Student: What is the target, and what is its binding site like?

Tutor: It is the sulfur carrier subunit of a bacterial molybdopterin synthase. The site spans a face of strands, the neighbouring loops and part of a helix, with both hydrophobic and charged side chains.

Student: The target sequence is: MSKSSISVTVKLFAAFQEAYGVSELTLEFPQETTVSQVLEHSIAQYPQLEHWRDRTRFGLNLEFVSPDTLLQDGDEVVLIPPVSGG

The starting design, a 91-residue minibinder, is: PYQTPKDLKAAADVVKYIEKVLKKLVSLPNDPKYHKRIKAIFDETNEFVLQFPLQAKEILKITDKYSVLFKNKFAIQKSKELKVLLKKIIQ

In silico complex, binder last:
């Protein structure tokens, strides 16, 4: 019954908050998941969010990080798209 | 370019995140190993205030509040550069 996964809190702003209808949620991912893969999860669930793929910034535990940064159990991820339509 | 009320709320949320990030910099010792991390924080903050100049006064207040407590010399330098940018935007 046991499996290895990490649990992360995802804070949602702007278009992400609008798509999900909440300001934060908890998601589970496999070990060695990168912060950008959280964005890909969101796009898979709400395909309209692919519009923001290349311009979303990533926060991790109160830092700004590169997309390839690995997540750990208990991490707080923040998805920060452009807040205006440009 | 004028920001809409929805854009202003989203920008205010980002400002709150920036405040938490700057507050965390207070805990960093004066050690060069943090320079890359600090550079990334200020690069992102600079981009944000250029994109959303209406937030410049609030970011200046936040930067003043925490930068006086910074122990890392690179963070102090970057905060001074940010304040110069912010004051130009506010004018």
């Amino acid at each position: 019954m046991s499996k290895s996964s990490i649990s992360v809190t995802v804070k949602l702003f702007a278009a992400f908050q609008e798509a999900y209808g909440v300001s934060e949620l908890t998601l589970e991912f496999p070990q060695e998941t990168t912060v950008s893969q959280v964005l890909e999860h969101s796009i898979a669930q709400y395909p309209q969010l692919e519009h923001w793929r290349d311009r979303t910034r990533f926060g991790l535990n109160l830092e700004f990080v590169s997309p390839d940064t690995l997540l750990q159990d208990g991490d707080e991820v923040v998805l920060i798209p452009p807040v205006s339509g440009g | 370019p004028y920001q809409t009320p929805k854009d202003l709320k989203a920008a205010a949320d980002v400002v709150k995140y920036i405040e938490k990030v700057l507050k965390k910099l207070v805990s960093l010792p004066n050690d060069p190993k943090y320079h890359k991390r600090i550079k990334a924080i200020f690069d992102e903050t600079n981009e944000f205030v250029l994109q959303f100049p209406l937030q410049a006064k609030e970011i200046l207040k936040i930067t003043d509040k925490y930068s006086v407590l910074f122990k890392n010399k690179f963070a102090i330098q970057k905060s001074k550069e940010l304040k110069v940018l912010l004051k130009k935007i506010i004018q």

How should I read the results of swaps in this binder?

Tutor: Every structure and every effect on binding here is computed, not measured. Each trial is compared with the parent sequence, meaning the best design so far.

Student: Is binding to the target diminished in the D7E variant?

Tutor: No, it is predicted to be undiminished. D7, in the binder's first helix, rests against target S84, while the longer E7 only grazes V83 and S84. Keeping the charge beside this target loop seems to change little, and the parent sequence stays.

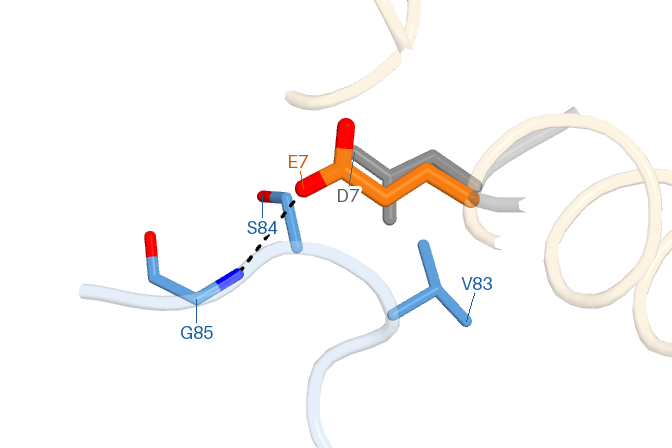
D7E beside target V83, S84 and G85, with the old side chain gray, the new one orange and target residues blue. Each close-up shows one of several predicted models, with close polar atoms joined by dashes; only those that persist from model to model count as bonds in the text.

Student: If you tried K6E+V21E, what outcome would you anticipate?

Tutor: A predicted decline. In the first helix, binder K6 forms a salt bridge with target E18, and V21 lies against target L62. The variant cannot be placed reliably. Repulsion from E18 or a charge on a hydrophobic contact could each hurt, but the pair doesn't separate them.

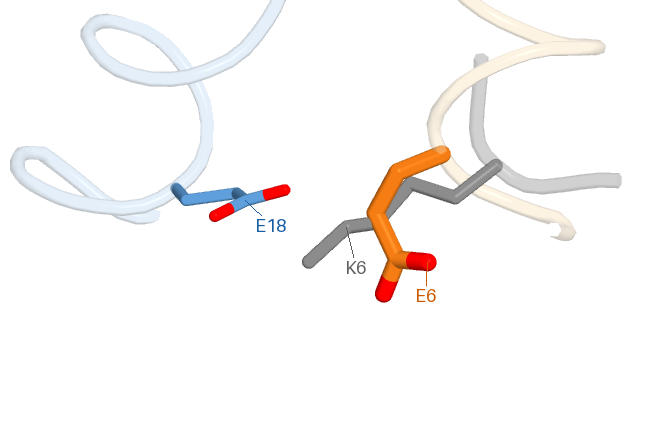
K6E near target E18, with the variant laid onto the earlier design's pose.

Student: With V21L, is binding tightened or loosened?

Tutor: Loosened, by the look of the prediction. Leucine is hydrophobic like valine, but longer and differently branched, so it may fit poorly beside target L62. That is a guess, since the variant has no dependable bound structure.

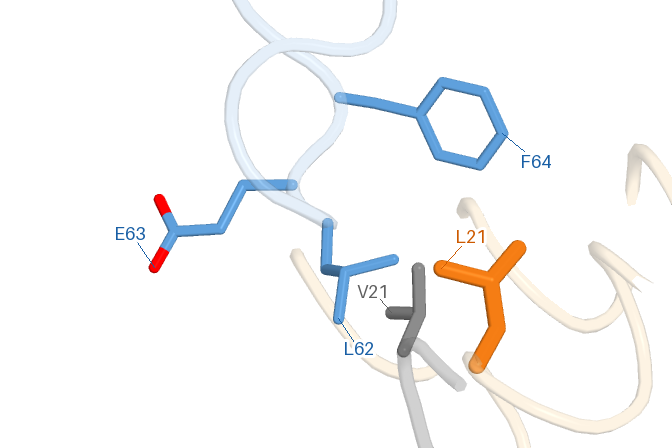
V21L with target L62, E63 and F64.

Student: What's the verdict on D13G?

Tutor: Unfavourable, with weaker predicted binding. Binder D13, in the first helix, leans on target F13, and the glycine variant's placement is uncertain. Glycine removes the side chain and tends to destabilise helices, either of which could matter.

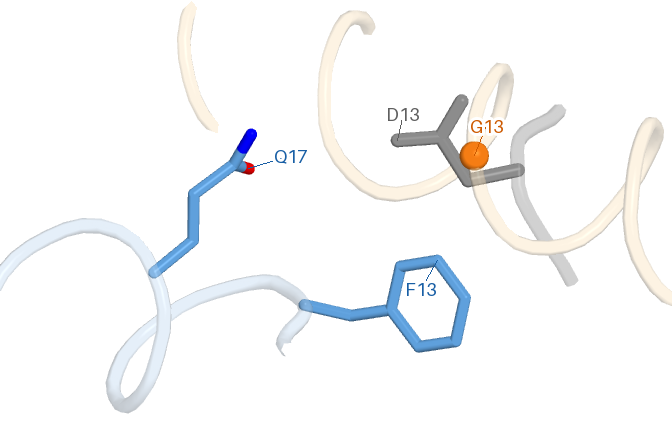
D13G with target F13 and Q17.

Student: Is D13E+F52K better, worse or the same as the parent sequence?

Tutor: About the same, as modelled. Binder E13 keeps the contact with target F13 and adds a hydrogen bond to Q17. In a binder loop, F52 sits against target V83, whereas K52 touches V83 and S84 and hydrogen-bonds to the V83 backbone. The extra bonds bring no net gain, perhaps because polar groups must shed water to form them. Neither swap is kept.

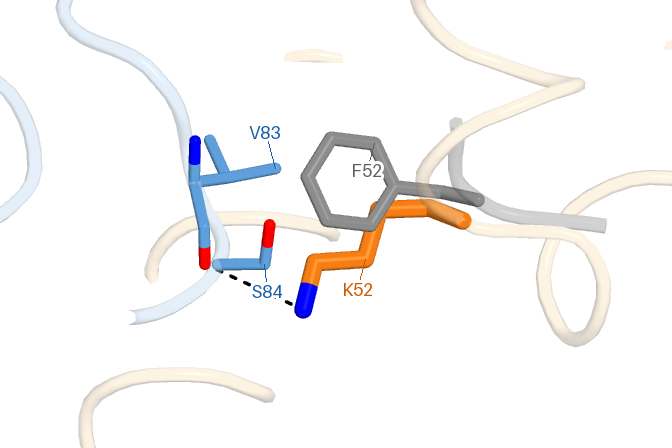
F52K with target V83 and S84.

Student: Is binding diminished in the D13R variant?

Tutor: No, it is predicted to be enhanced. Arginine still lies against target F13, and it also hydrogen-bonds to target Q17 and the backbones of L12 and S23. Its length and its hydrogen-donating tip probably let it reach partners that aspartate cannot. D13R joins the parent sequence.

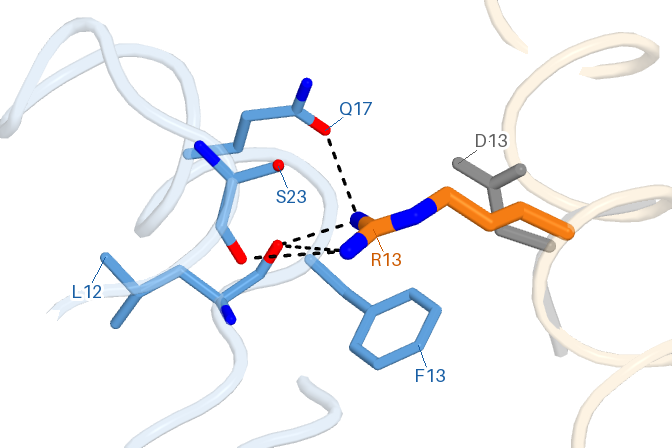
D13R with target L12, F13, Q17 and S23.

Student: What would you anticipate from K20I+K24Q?

Tutor: A steep decline in computed binding. Both lysines, in the binder's first helix, touch target L62. K24 also forms a salt bridge with target E63 and a hydrogen bond to the N61 backbone, while K20 sits near the like charge of target K11. No trustworthy pose emerges for the variant. Losing the salt bridge may outweigh any relief from repulsion, though neither swap can be blamed alone.

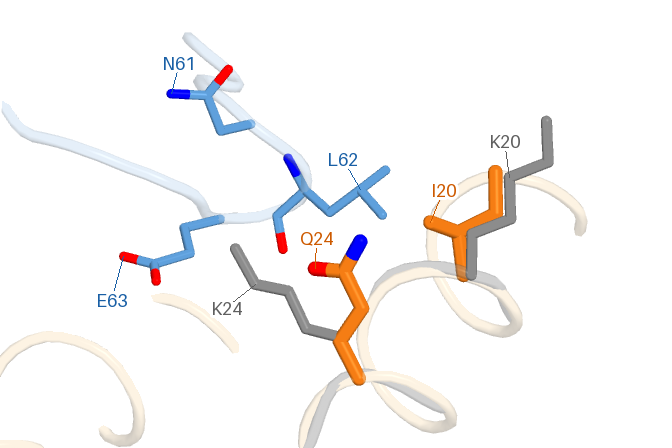
K20I+K24Q near target N61, L62 and E63, with the variant laid onto the earlier design's pose.

Student: Does A10L tighten binding or loosen it?

Tutor: It loosens it, going by the model. In the parent sequence, A10 of the first helix only brushes target V83, while leucine contacts target F13, A14 and V83. Elsewhere, binder Y17 gains hydrogen bonds to the backbones of target L62 and E63, and D7 shifts from target S84 to V83. But binder R13 loses its bond to target S23, and K24 its contact with target L62. The extra bulk may nudge the helix out of its preferred position.

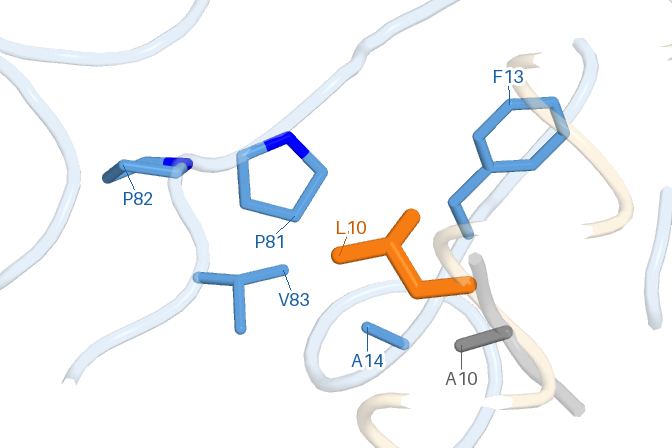
A10L with target F13, A14, P81, P82 and V83.

Student: What's the verdict on R13F?

Tutor: Unfavourable: modelled binding weakens. The new ring meets target F13 and V78, but cannot make arginine's hydrogen bonds to L12, Q17 and S23. Binder A10 gains contact with target F13, and Y17 touches target G59 and bonds to the L60 backbone. These additions apparently don't repay the lost polar network.

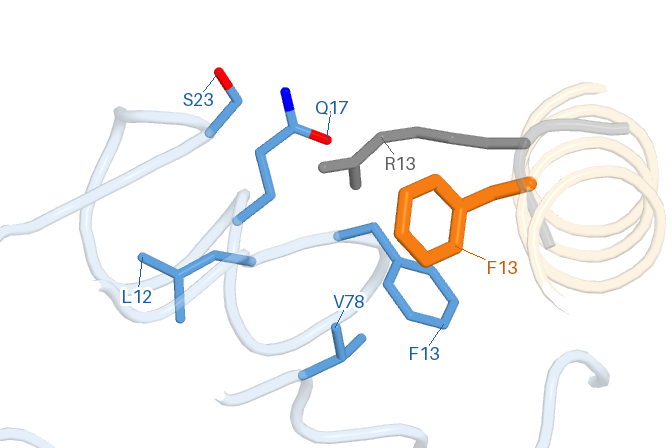
Binder R13F with target L12, F13, Q17, S23 and V78.

Student: Is F52N better, worse or the same for binding?

Tutor: Far better, in the prediction, and it enters the parent sequence. Binder F52 rests on target V83, while asparagine hardly reaches it, so the contacts don't explain the gain. Asparagine may suit the shape or exposure of the binder's loop, but that is conjecture.

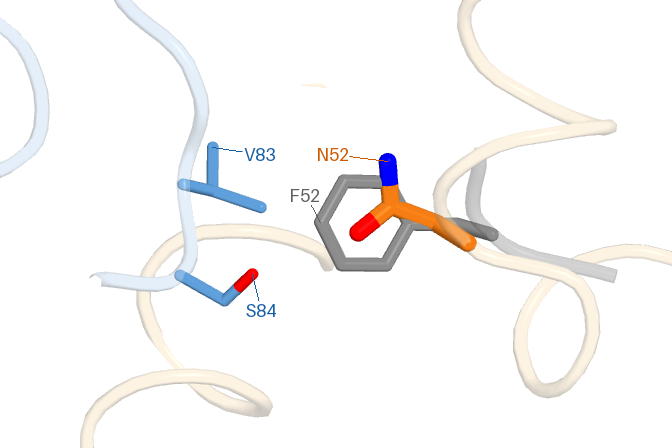
F52N with target V83 and S84.

Student: Is binding diminished by R13D, now that N52 is in place?

Tutor: Yes, predicted binding is diminished. Aspartate retains the contact with target F13 but gives up the hydrogen bonds to L12, Q17 and S23. Arginine is thus favoured over aspartate with either F52 or N52 in the binder, and it stays.

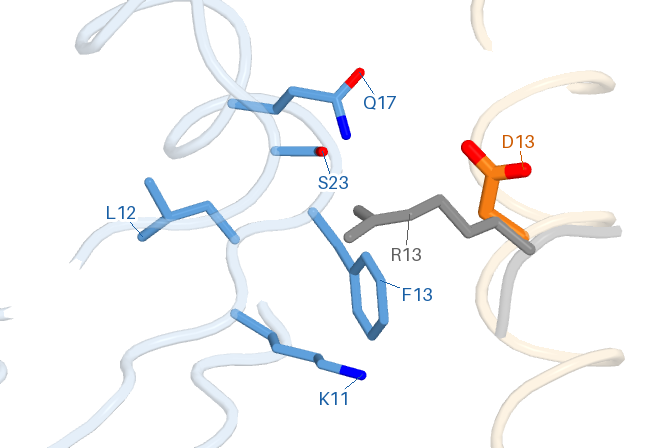
R13D with target K11, L12, F13, Q17 and S23.

Student: If you tried D7E+E44F, what would you expect?

Tutor: An improvement in computed binding, so both swaps are carried forward. Binder E7 touches target S84, as D7 does. In the second helix, E44 lies against target R57 and F64 and forms a salt bridge with R57. Phenylalanine gives up that bridge, keeps both neighbours and reaches target I80. Binder V21 also gains contact with target F64, while K6 loses its salt bridge to target E18.

An aromatic ring plausibly suits this hydrophobic patch. Since D7E alone is neutral in the starting design, E44F is the likelier cause, though it isn't tested by itself.

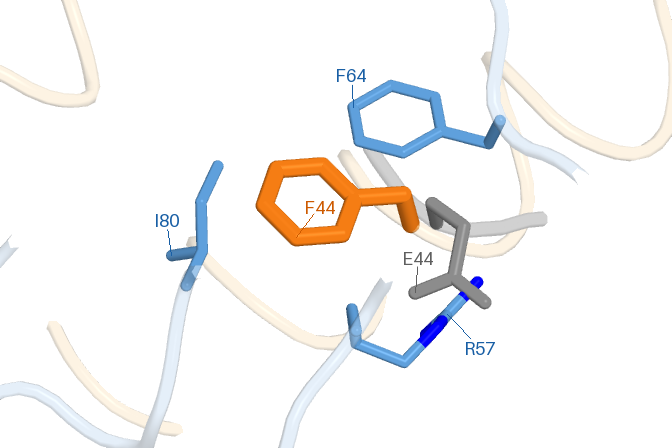
E44F with target R57, F64 and I80.

Student: With F44Q, is binding tightened or loosened?

Tutor: Loosened, according to the model. Glutamine still touches target R57 and F64, and even hydrogen-bonds to R57, but it no longer reaches I80. Binder V21 loses target F64 too. With E7 unchanged, this supports the idea that hydrophobic coverage matters more here than a polar bond to R57.

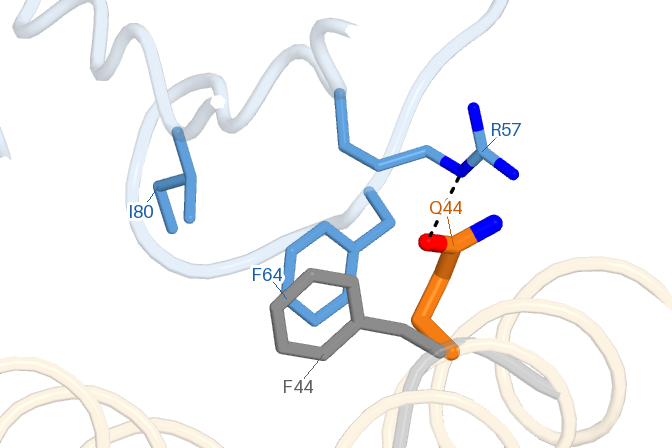
F44Q with target R57, F64 and I80.

Student: And the verdict on A10K+F44R?

Tutor: Very unfavourable, with much weaker predicted binding. In the parent sequence, A10 nestles against target A14 and V83, and F44 covers target R57, F64 and I80. The variant's docking is too uncertain to read. Lysine may crowd alanine's small space, and arginine may repel target R57, but their shares in the loss are unknown.

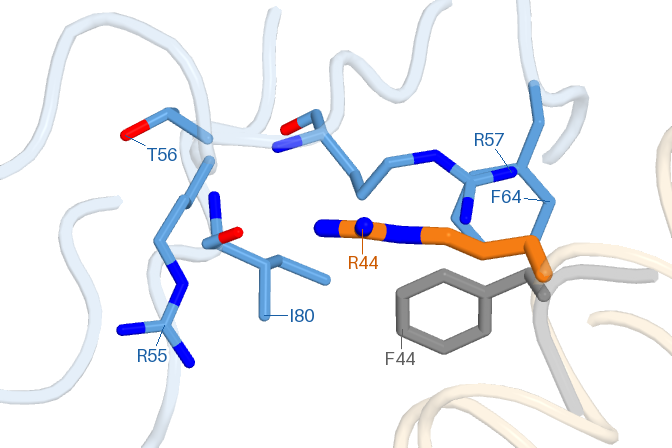
F44R near target R55, T56, R57, F64 and I80, with the variant laid onto the earlier design's pose.

Student: Is K6H+A40V better, worse or the same as the parent sequence?

Tutor: Worse, as computed. Binder K6 now only skims target E18, whereas histidine sits against it and forms a hydrogen bond. In the second helix, A40 lightly touches target R57 and F64, and valine makes fuller contact with F64. Both look like local gains, so the contacts leave the decline unexplained.

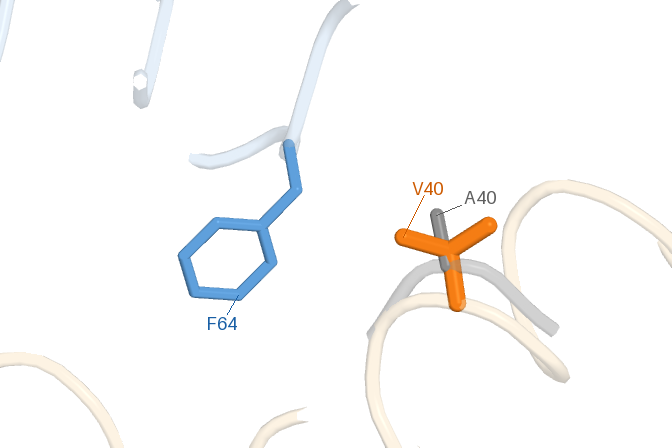
A40V with target F64.

Student: Is binding diminished in the K6Y+E7L variant?

Tutor: Yes, diminished in the prediction. Tyrosine trades lysine's faint contact with target E18 for contact with A14 and a hydrogen bond to its backbone. Leucine loses glutamate's contact with target S84 and scarcely meets V83. Binder A10 also loses target V83, and binder V14 loses target I80, which suggests that the pair disturbs packing farther along the helix.

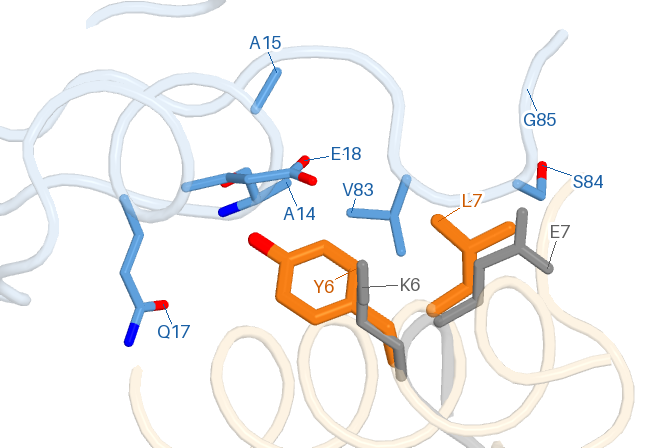
K6Y+E7L with target A14, A15, Q17, E18, V83, S84 and G85.

Student: Which design ranks best overall?

Tutor: The one carrying D7E+D13R+E44F+F52N. It is predicted to bind far better than the start, and its interface is modelled with confidence.

Its sequence is: PYQTPKELKAAARVVKYIEKVLKKLVSLPNDPKYHKRIKAIFDFTNEFVLQNPLQAKEILKITDKYSVLFKNKFAIQKSKELKVLLKKIIQ

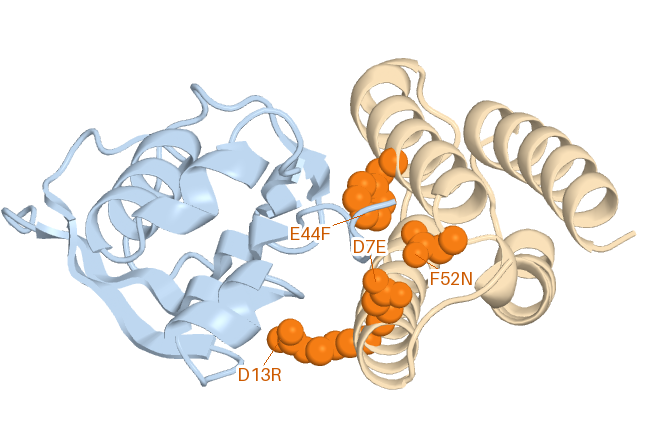
The whole final complex, with the target pale blue, the binder pale orange and the side chains that differ from the start as orange spheres.

Student: So what does this target want from a binder?

Tutor: The predictions favour a hydrophobic centre with polar contacts around it. Binder V14, Y17, V21 and F44 together cover target F13, L62, F64, V78 and I80, although V14 and Y17 are never varied. Position 44 does best with an aromatic ring, 21 with valine over leucine, and 10 with a small alanine.

Around that centre, the predictions favour arginine at binder position 13, reaching target Q17 and the backbones of L12 and S23. Binder K24 and R37 pair with target E63, and binder E47 with target R57, though no trial isolates these bridges. In the binder's loop, asparagine is strongly preferred to phenylalanine at 52, while position 7 accepts either acidic residue.

The swaps to avoid are leucine at 10 or 21, glycine, aspartate or phenylalanine at 13, and glutamine at 44. The largest predicted losses come from replacing K20 and K24 together, and from placing positive charges at both 10 and 44.